Designing a minibinder against Staphylococcus OsmC

The target was the osmotically inducible protein OsmC from Staphylococcus.

Target sequence: MPRFTNNKKEDIIMAVIKTNWNGDIKGFGKVETEHLDAKIAVATKSGGTGEGATPKELLASSAASCYIITLMYAIEARTISVVDVQMDTEIKELENKAFEFIHYPKITLPENADKKDFEEVNRLFEIADRGCTIGKLLKKADVSIRIQGEVNS

Starting minibinder sequence: GPNLSEEQREAIRDFLEDFAEDMKAYLERESPEYTEEEIRMDLNVLLLIAIKFYMEDNPDVNISDDDIWRVVELALNGEYDEAADVMGQ

Backbone model:
């Protein structure tokens, strides 16, 4: 089969992901990259041990990491001083069988922050959602993404 | 900046133009109540984010934070050739 190539672009391998599995469904595996080392297993509800990450957990972890990094870039762009940034992310299946990810970012501002700083951070939660490339891919696959941010001092 | 090829520099130019134009159109459609200044402010942040991720995915492209902001300013003004020159230096 002939390969169509665009000679104006170079193919770059961004990462190599190595995956292995040991045993049957009650076994375990690993996902390895240069920077990641994760044990994987089949969930107990699916007949496995539950003693490792599931594919859905890995997908949600990718979305969560992209969002919080994008949020940090947005904070840097506005030169906002922050004390702490924490986030939980939930993944759930909706009645229509679509998935929904909900990010709960929590930003702590310094004691001397003013009302303008609070208003700016609340805007950045939404800007980060628009700038999150993994989130954009998920939305194209009909995944719902919601942001429920909180800012305190 | 290292010695980037002309193809790499043109790819940077295309990336900046495509992102800025597509995102501006998106913001205008989704936030029709925004002024041009509000659109520019949001696009300012989104361009910085896009450049940061571009540099992560393209390690040969590596410029200072001050130069990133210059690229953003040039791209916001539609000066994509000049922006690509700075980003590819």
């Amino acid at each position: 089969m002939p390969r169509f190539t665009n000679n104006k672009k170079e193919d770059i391998i961004m990462a190599v992901i190595k995956t292995n599995w040991n045993g049957d469904i009650k076994g375990f595996g690993k996902v390895e990259t240069e920077h990641l080392d994760a044990k994987i297993a089949v969930a107990t509800k699916s007949g496995g041990t539950g003693e490792g990450a599931t594919p859905k957990e890995l997908l949600a972890s990718s979305a969560a990491s992209c969002y919080i990094i994008t949020l940090m870039y947005a904070i840097e762009a506005r030169t906002i001083s922050v004390v702490d940034v924490q986030m939980d992310t939930e993944i759930k299946e909706l009645e229509n069988k679509a998935f929904e990810f909900i990010h709960y970012p929590k930003i702590t501002l310094p004691e001397n922050a003013d009302k303008k700083d609070f208003e700016e951070v609340n805007r950045l939660f939404e800007i980060a959602d628009r700038g999150c490339t993994i989130g954009k891919l998920l939305k194209k696959a009909d995944v719902s993404i919601r942001i429920q941010g909180e800012v305190n001092s | 900046g290292p010695n980037l090829s002309e193809e790499q520099r043109e790819a940077i130019r295309d990336f900046l133009e495509d992102f800025a134009e597509d995102m501006k159109a998106y913001l205008e459609r989704e936030s029709p109540e925004y002024t041009e200044e509000e659109i520019r402010m949001d696009l300012n942040v989104l361009l910085l984010i896009a450049i940061k991720f571009y540099m992560e995915d393209n390690p040969d492209v590596n410029i200072s934070d001050d130069d990133i902001w210059r690229v953003v300013e040039l791209a916001l003004n539609g000066e994509y050739d000049e922006a690509a020159d700075v980003m590819g230096q």

Every structure here was computed, and every binding outcome was predicted from those models rather than measured.

The first mutant changed the binder's Glu30 to Asp and Lys52 to Ile. Glu30 had no steady partner, while Lys52 lay against the target's Tyr73 and formed a salt bridge with its Glu76. Predicted affinity fell sharply, and the starting design remained the baseline, the best design so far. The mutant could not be placed reliably on the target, but losing the lysine's charge pairing was a plausible cause.

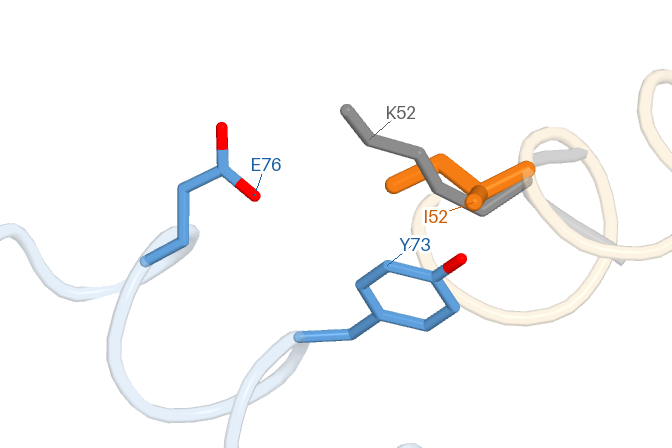
Lys52 to Ile, laid onto the earlier pose, with the old side chain gray, the new one orange and the target's Tyr73 and Glu76 blue. Each close-up shows one of several predicted models, with close polar atoms joined by dashes; some don't hold up in repeat predictions, and the text doesn't count them.

Next came Asp42 to Thr and Asp65 to Thr. Asp42 had touched the target's Ile127, and Asp65 had sat near the like charge of its Glu76. The pair was expected to hurt. No dependable pose emerged, so contacts could not explain why, but any relief of repulsion at position 65 was apparently outweighed.

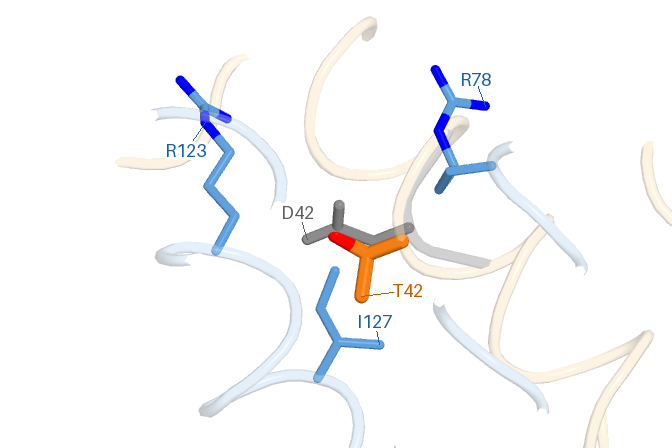
Asp42 to Thr, with the target's Arg78, Arg123 and Ile127.

Leu46 to Met and Ile49 to Leu altered the binder's second helix, where Leu46 rested on the target's Ile127 and Arg130, and Ile49 on its Thr70. The result was a large predicted loss, with no trustworthy model of the complex. Both swaps preserved hydrophobic character, which suggested that shape mattered at one or both positions.

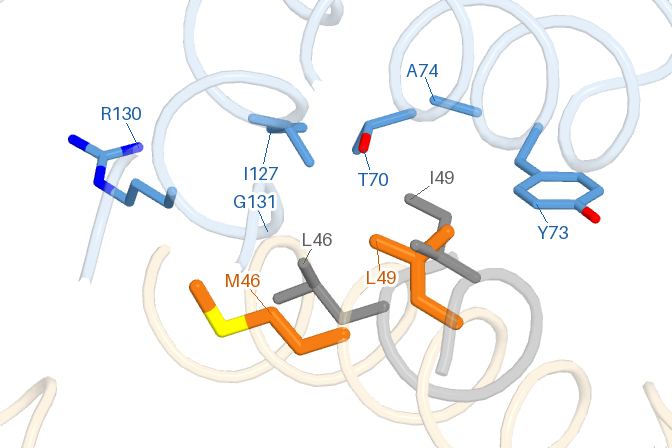
Ile49 to Leu and Leu46 to Met, with the target's Thr70, Tyr73, Ile127 and Arg130.

Another mutant combined Leu48 to Ile with Ile49 to Trp. Leu48 had lain against the target's Tyr73 and Ala77, and Ile49 against its Thr70. This was predicted to weaken binding greatly. The binder's placement was uncertain, though tryptophan may simply have been too bulky for the space isoleucine occupied.

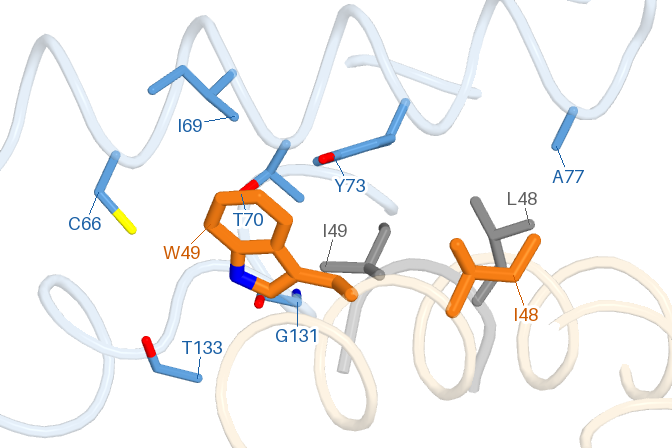
Ile49 to Trp and Leu48 to Ile, with the target's Thr70, Tyr73, Ala77 and Gly131.

Glu7 to Asp, Asp42 to Asn and Ile49 to Met were tried together. Glu7 had only grazed the target's Asn7 and Lys8, while Asp42 and Ile49 met its Ile127 and Thr70, respectively. Predicted affinity dropped steeply, again without a reliable pose. Replacing Ile49 had become a recurring feature of heavy losses, although removing the charge at position 42 could also have contributed.

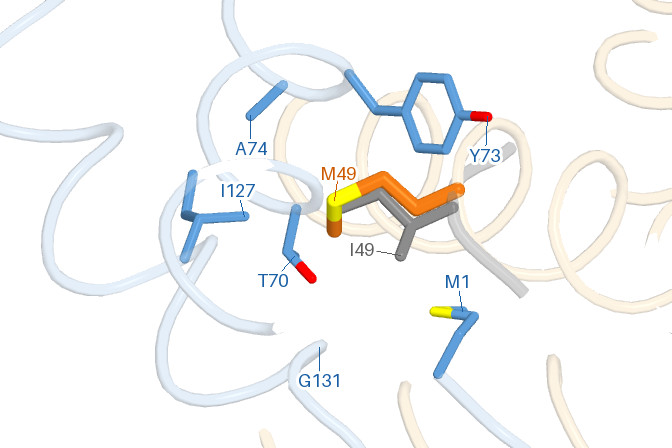
Ile49 to Met, with the target's Thr70, Tyr73, Ala74 and Gly131.

Then came Met41 to Phe and Trp69 to His. Met41 had made a backbone hydrogen bond to the target's Arg78, and Trp69, on the binder's third helix, had leaned on the target's Ala77. Predicted affinity rose sharply, and this became the baseline.

Phe41 nestled among the target's Arg78, Glu120, Arg123, Leu124 and Ile127, and the binder's Val45 also reached Leu124. His69 kept the Ala77 contact and hydrogen-bonded to the backbone of the target's Glu76. A phenyl ring can cover both hydrophobic residues and the carbon stems of charged ones, a likely benefit here, though the two mutations were not separated.

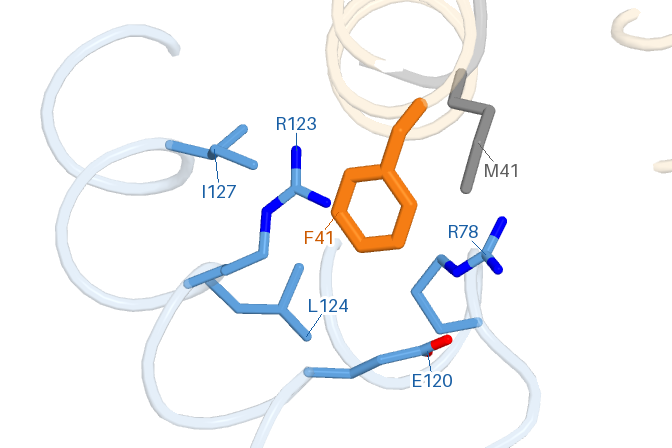
Met41 to Phe, with the target's Arg78, Glu120, Arg123, Leu124 and Ile127.

On the binder's first helix, Asp22 to Glu and Met23 to Tyr replaced residues that touched the target's Pro2 and Met1, respectively. Predicted affinity was essentially unchanged, and the baseline stood. Glu22 had no lasting contact, while Tyr23 hydrogen-bonded to the target's Lys136. Either these contacts mattered little or the changes offset each other.

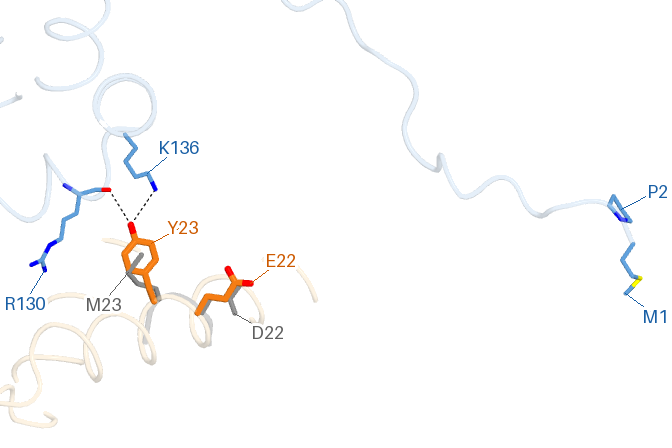
Met23 to Tyr and Asp22 to Glu, with the target's Met1, Pro2, Arg130 and Lys136.

The next mutant carried Asp42 to Val, Leu48 to Ile and Asp65 to Tyr. In this baseline, Asp42 formed a salt bridge with the target's Arg123 and touched its Ile127. Leu48 met the target's Tyr73 and Ala77, and Asp65 sat near its Glu76. A large predicted loss followed.

The binder shifted, and its Phe41 slipped off the target's Glu120 and Leu124. Tyr65 hydrogen-bonded to Glu76, but Val42 kept only Ile127 and Ile48 only Ala77. The missing salt bridge and poorer packing probably outweighed the new bond.

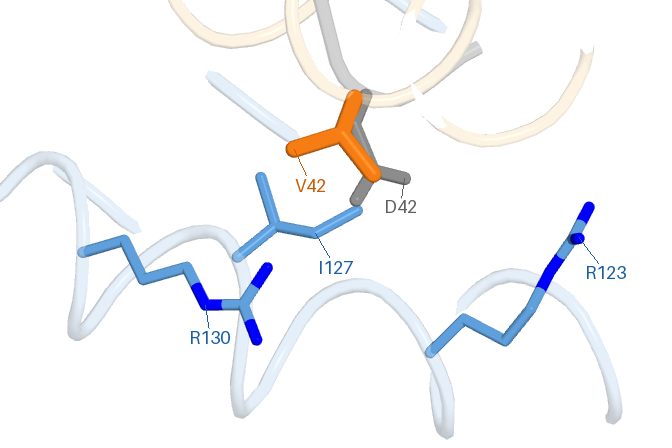
Asp42 to Val, with the target's Arg123, Ile127 and Arg130.

Ala11 to Thr came with Phe41 to Gln and Ile49 to Val. Ala11 had no regular partner, Phe41 filled the patch around the target's Leu124, and Ile49 sat among the target's Thr70, Tyr73, Ala74 and Gly131. The combination was expected to hurt badly. Thr11 and Gln41 merely brushed the target's Lys9 and Arg78, respectively, and Val49 retained only Tyr73. Lost hydrophobic packing at both sites was the likely cost.

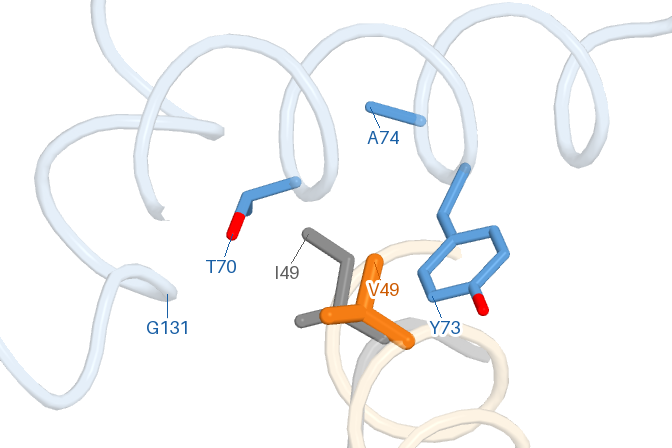
Ile49 to Val, with the target's Thr70, Tyr73, Ala74 and Gly131.

Val45 to Thr and Leu46 to Gln made the second helix more polar. Val45 had been surrounded by the target's Ala74, Ala77, Arg78, Leu124 and Ile127, while Leu46 met its Ile127 and Arg130. Predicted affinity fell a long way.

The pose moved, with Thr45 keeping only Ala74 and Ile127, while Gln46 touched Arg130 and hydrogen-bonded to the Ile127 backbone. Threonine resembles valine in shape, so burying its hydroxyl in a largely nonpolar site may have been the problem.

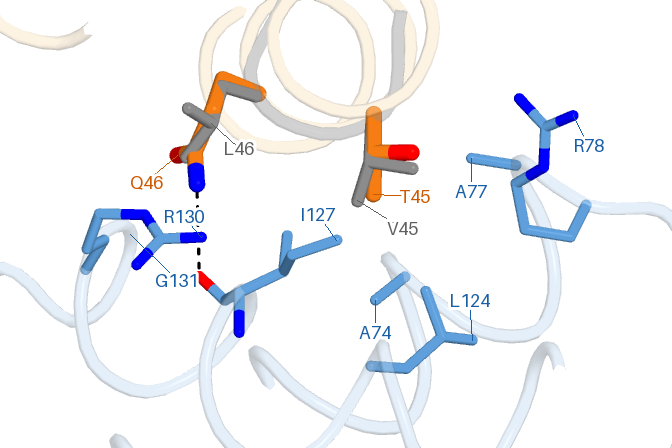
Val45 to Thr and Leu46 to Gln, with the target's Ala74, Ala77, Leu124, Ile127 and Arg130.

Leu48 to Tyr was paired with Phe53 to Trp. Both old residues had touched the target's Tyr73, with Leu48 also on its Ala77 and Phe53 on its Thr133. The pair was predicted to strengthen binding and was carried forward.

Tyr48 lay against the target's Glu76 and Ala77 and hydrogen-bonded to that glutamate. Trp53 covered the target's Ile69 and Tyr73 and hydrogen-bonded to its Thr70. Each ring offered a polar group along with a packing surface, which plausibly suited this mixed stretch of helix.

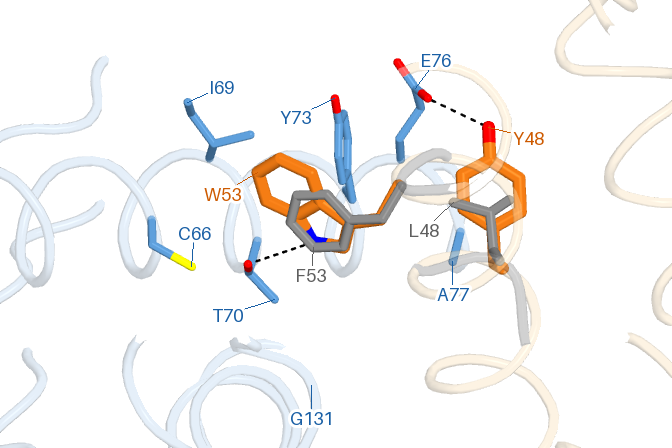
Phe53 to Trp and Leu48 to Tyr, with the target's Ile69, Thr70, Tyr73, Glu76 and Ala77.

Glu7 to Leu and Phe41 to Gly followed. Glu7 had no stable contact, whereas Phe41 lay against the target's Arg78, Glu120, Arg123 and Ile127. Predicted affinity fell. Leu7 found no partner either, and Gly41 offered only a backbone hydrogen bond to Arg78. The missing ring was the likeliest cause, perhaps compounded by glycine's tendency to loosen a helix.

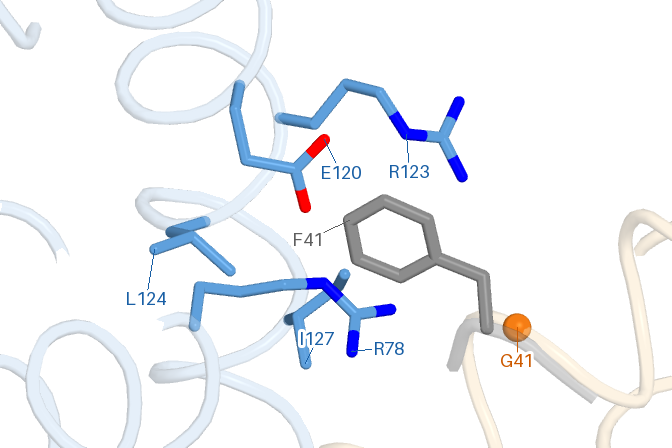
Phe41 to Gly, with the target's Arg78, Glu120, Arg123, Leu124 and Ile127.

Another mutant joined Ser31 to Phe, Asp42 to Glu and Leu46 to Gln. Ser31, in a binder loop, had no steady contact. Asp42 had paired with the target's Arg123 and Arg130 and touched its Ile127, while Leu46 rested on Ile127 and Arg130. The set was expected to help and became the baseline.

Phe31 lay against Arg130, Glu42 kept Ile127 and the Arg130 salt bridge, and the binder's Glu37 paired with Arg123. Gln46 touched Ile127 and hydrogen-bonded to its backbone. No single mutation could take the credit, but glutamine's presence here suggested that Thr45 had driven the earlier loss.

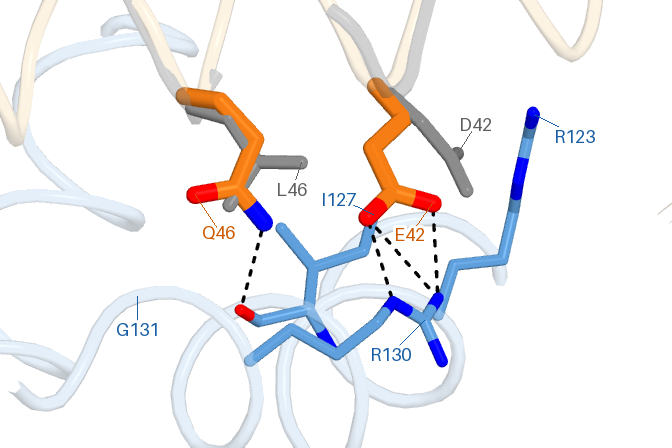
Leu46 to Gln and Asp42 to Glu, with the target's Arg123, Ile127, Arg130 and Gly131.

Next were Phe41 to Tyr and Tyr48 to Pro. Phe41 had occupied the patch around the target's Leu124, and Tyr48 had spanned the target's Tyr73, Glu76 and Ala77. The outcome was a predicted loss. Tyr41 hydrogen-bonded to the target's Glu120 but left Leu124, and Pro48 kept only Ala77. Proline may have strained the helix as well as shedding contacts, so tyrosine's own effect remained unclear.

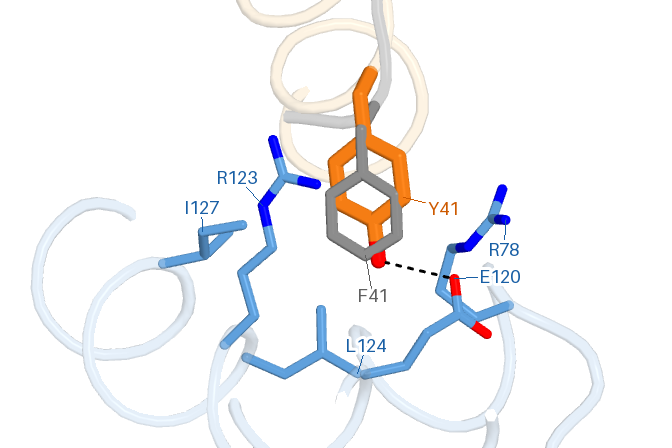
Phe41 to Tyr, with the target's Arg78, Glu120, Arg123, Leu124 and Ile127.

Glu42 to Phe came with Asn44 to Lys. Glu42 had touched the target's Ile127 and paired with its Arg130, while Asn44 hydrogen-bonded to its Arg78. These mutations were predicted to weaken binding substantially. Phe42 still met Ile127 and Arg130 but could form no salt bridge, and Lys44 put a positive charge beside Arg78. Both changes probably made a poorer electrostatic match to this arginine-rich surface.

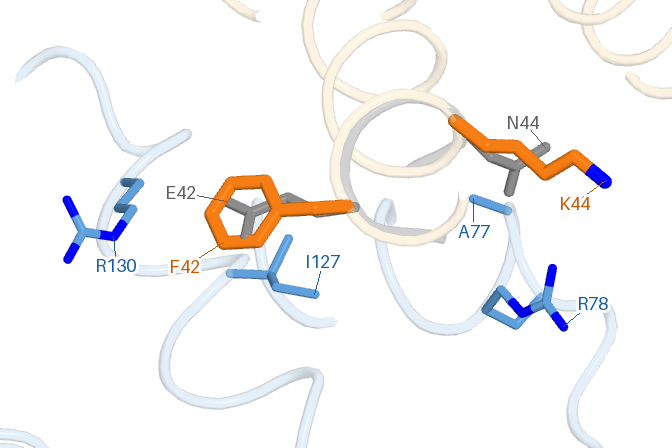
Glu42 to Phe and Asn44 to Lys, with the target's Ala77, Arg78, Ile127 and Arg130.

Asn44 to Tyr and Trp53 to Phe replaced residues that hydrogen-bonded to the target's Arg78 and Thr70, respectively. Predicted affinity held about level, and the baseline was kept. Tyr44 skimmed the target's Ala77 and Arg78, Phe53 touched only its Tyr73, and the binder's Tyr34 gained a hydrogen bond to the target's Arg130. Neither original bond seemed essential, which pointed toward charge as the trouble in the preceding mutant.

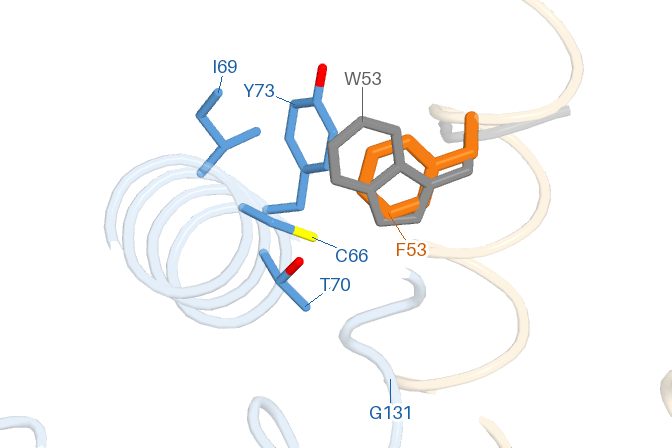
Trp53 to Phe, with the target's Cys66, Ile69, Thr70 and Tyr73.

Gln46 to Phe was combined with Tyr48 to Leu. Gln46 had hydrogen-bonded to the backbone of the target's Ile127, and Tyr48 to its Glu76. This was expected to hurt. Phe46 reached the target's Met1, Phe4, Ile127 and Arg130, and Leu48 met its Tyr73, Glu76 and Ala77. However, both hydrogen bonds vanished, and the binder's Val45 and Ile49 lost some packing. New contacts near the target's N-terminus apparently did not compensate.

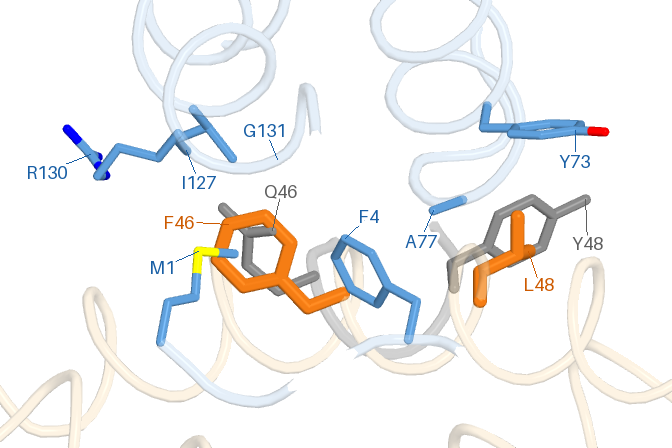
Gln46 to Phe and Tyr48 to Leu, with the target's Met1, Phe4, Tyr73, Ala77, Ile127 and Arg130.

Phe31 to Gln and Tyr48 to His changed the residue resting on the target's Arg130 and the one spanning its Tyr73, Glu76 and Ala77. There was no clear predicted gain or loss, so neither was kept. Gln31 scarcely reached Arg130, though the binder's Tyr34 hydrogen-bonded to it. His48 preserved the Glu76 hydrogen bond and the Ala77 contact, suggesting that another polar ring could do tyrosine's job.

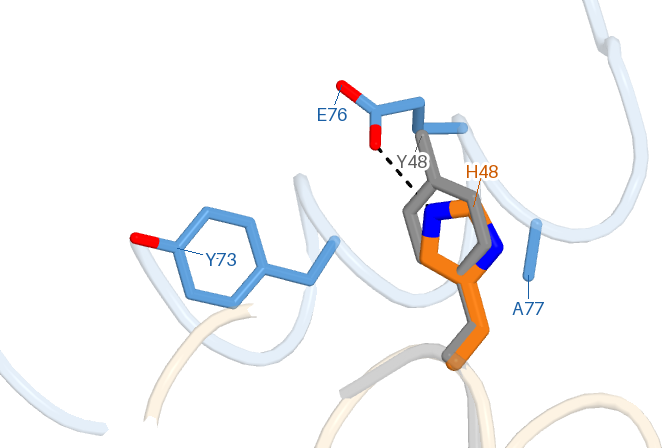
Tyr48 to His, with the target's Tyr73, Glu76 and Ala77.

The best design overall thus carried Ser31 to Phe, Met41 to Phe, Asp42 to Glu, Leu46 to Gln, Leu48 to Tyr, Phe53 to Trp and Trp69 to His. It showed a large predicted gain over the start, with a confidently modelled interface.

Its sequence was: GPNLSEEQREAIRDFLEDFAEDMKAYLEREFPEYTEEEIRFELNVQLYIAIKWYMEDNPDVNISDDDIHRVVELALNGEYDEAADVMGQ

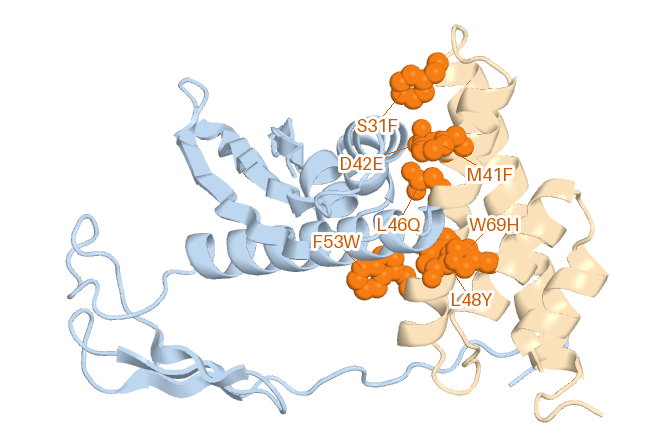
The whole final complex, with the target pale blue, the binder pale orange and the side chains that differ from the start as orange spheres.

What did this target want from a binder? Mutations always came in groups, so the preferences at single positions were inferences. The predictions favored a hydrophobic ridge along the binder's second helix, with Phe41 against the target's Leu124 and Ile127, Val45 between its Ala74 and Ile127, and Ile49 beside its Thr70 and Tyr73. Every replacement of Ile49, even a conservative one, accompanied a large predicted loss.

Around that ridge, they favored an acid at binder position 42 facing the target's arginines, glutamine at 46 reaching its backbone, and a hydrogen-bonding ring at 48 facing its Glu76. The binder's Lys52 and His69 also engaged that glutamate and seemed worth keeping, while position 53 accepted either tryptophan or phenylalanine and position 31 appeared tolerant. The predictions argued against removing the ring at 41, putting a polar group at 45, neutralizing 42, placing proline within the helix, or bringing a positive charge up against the target's Arg78.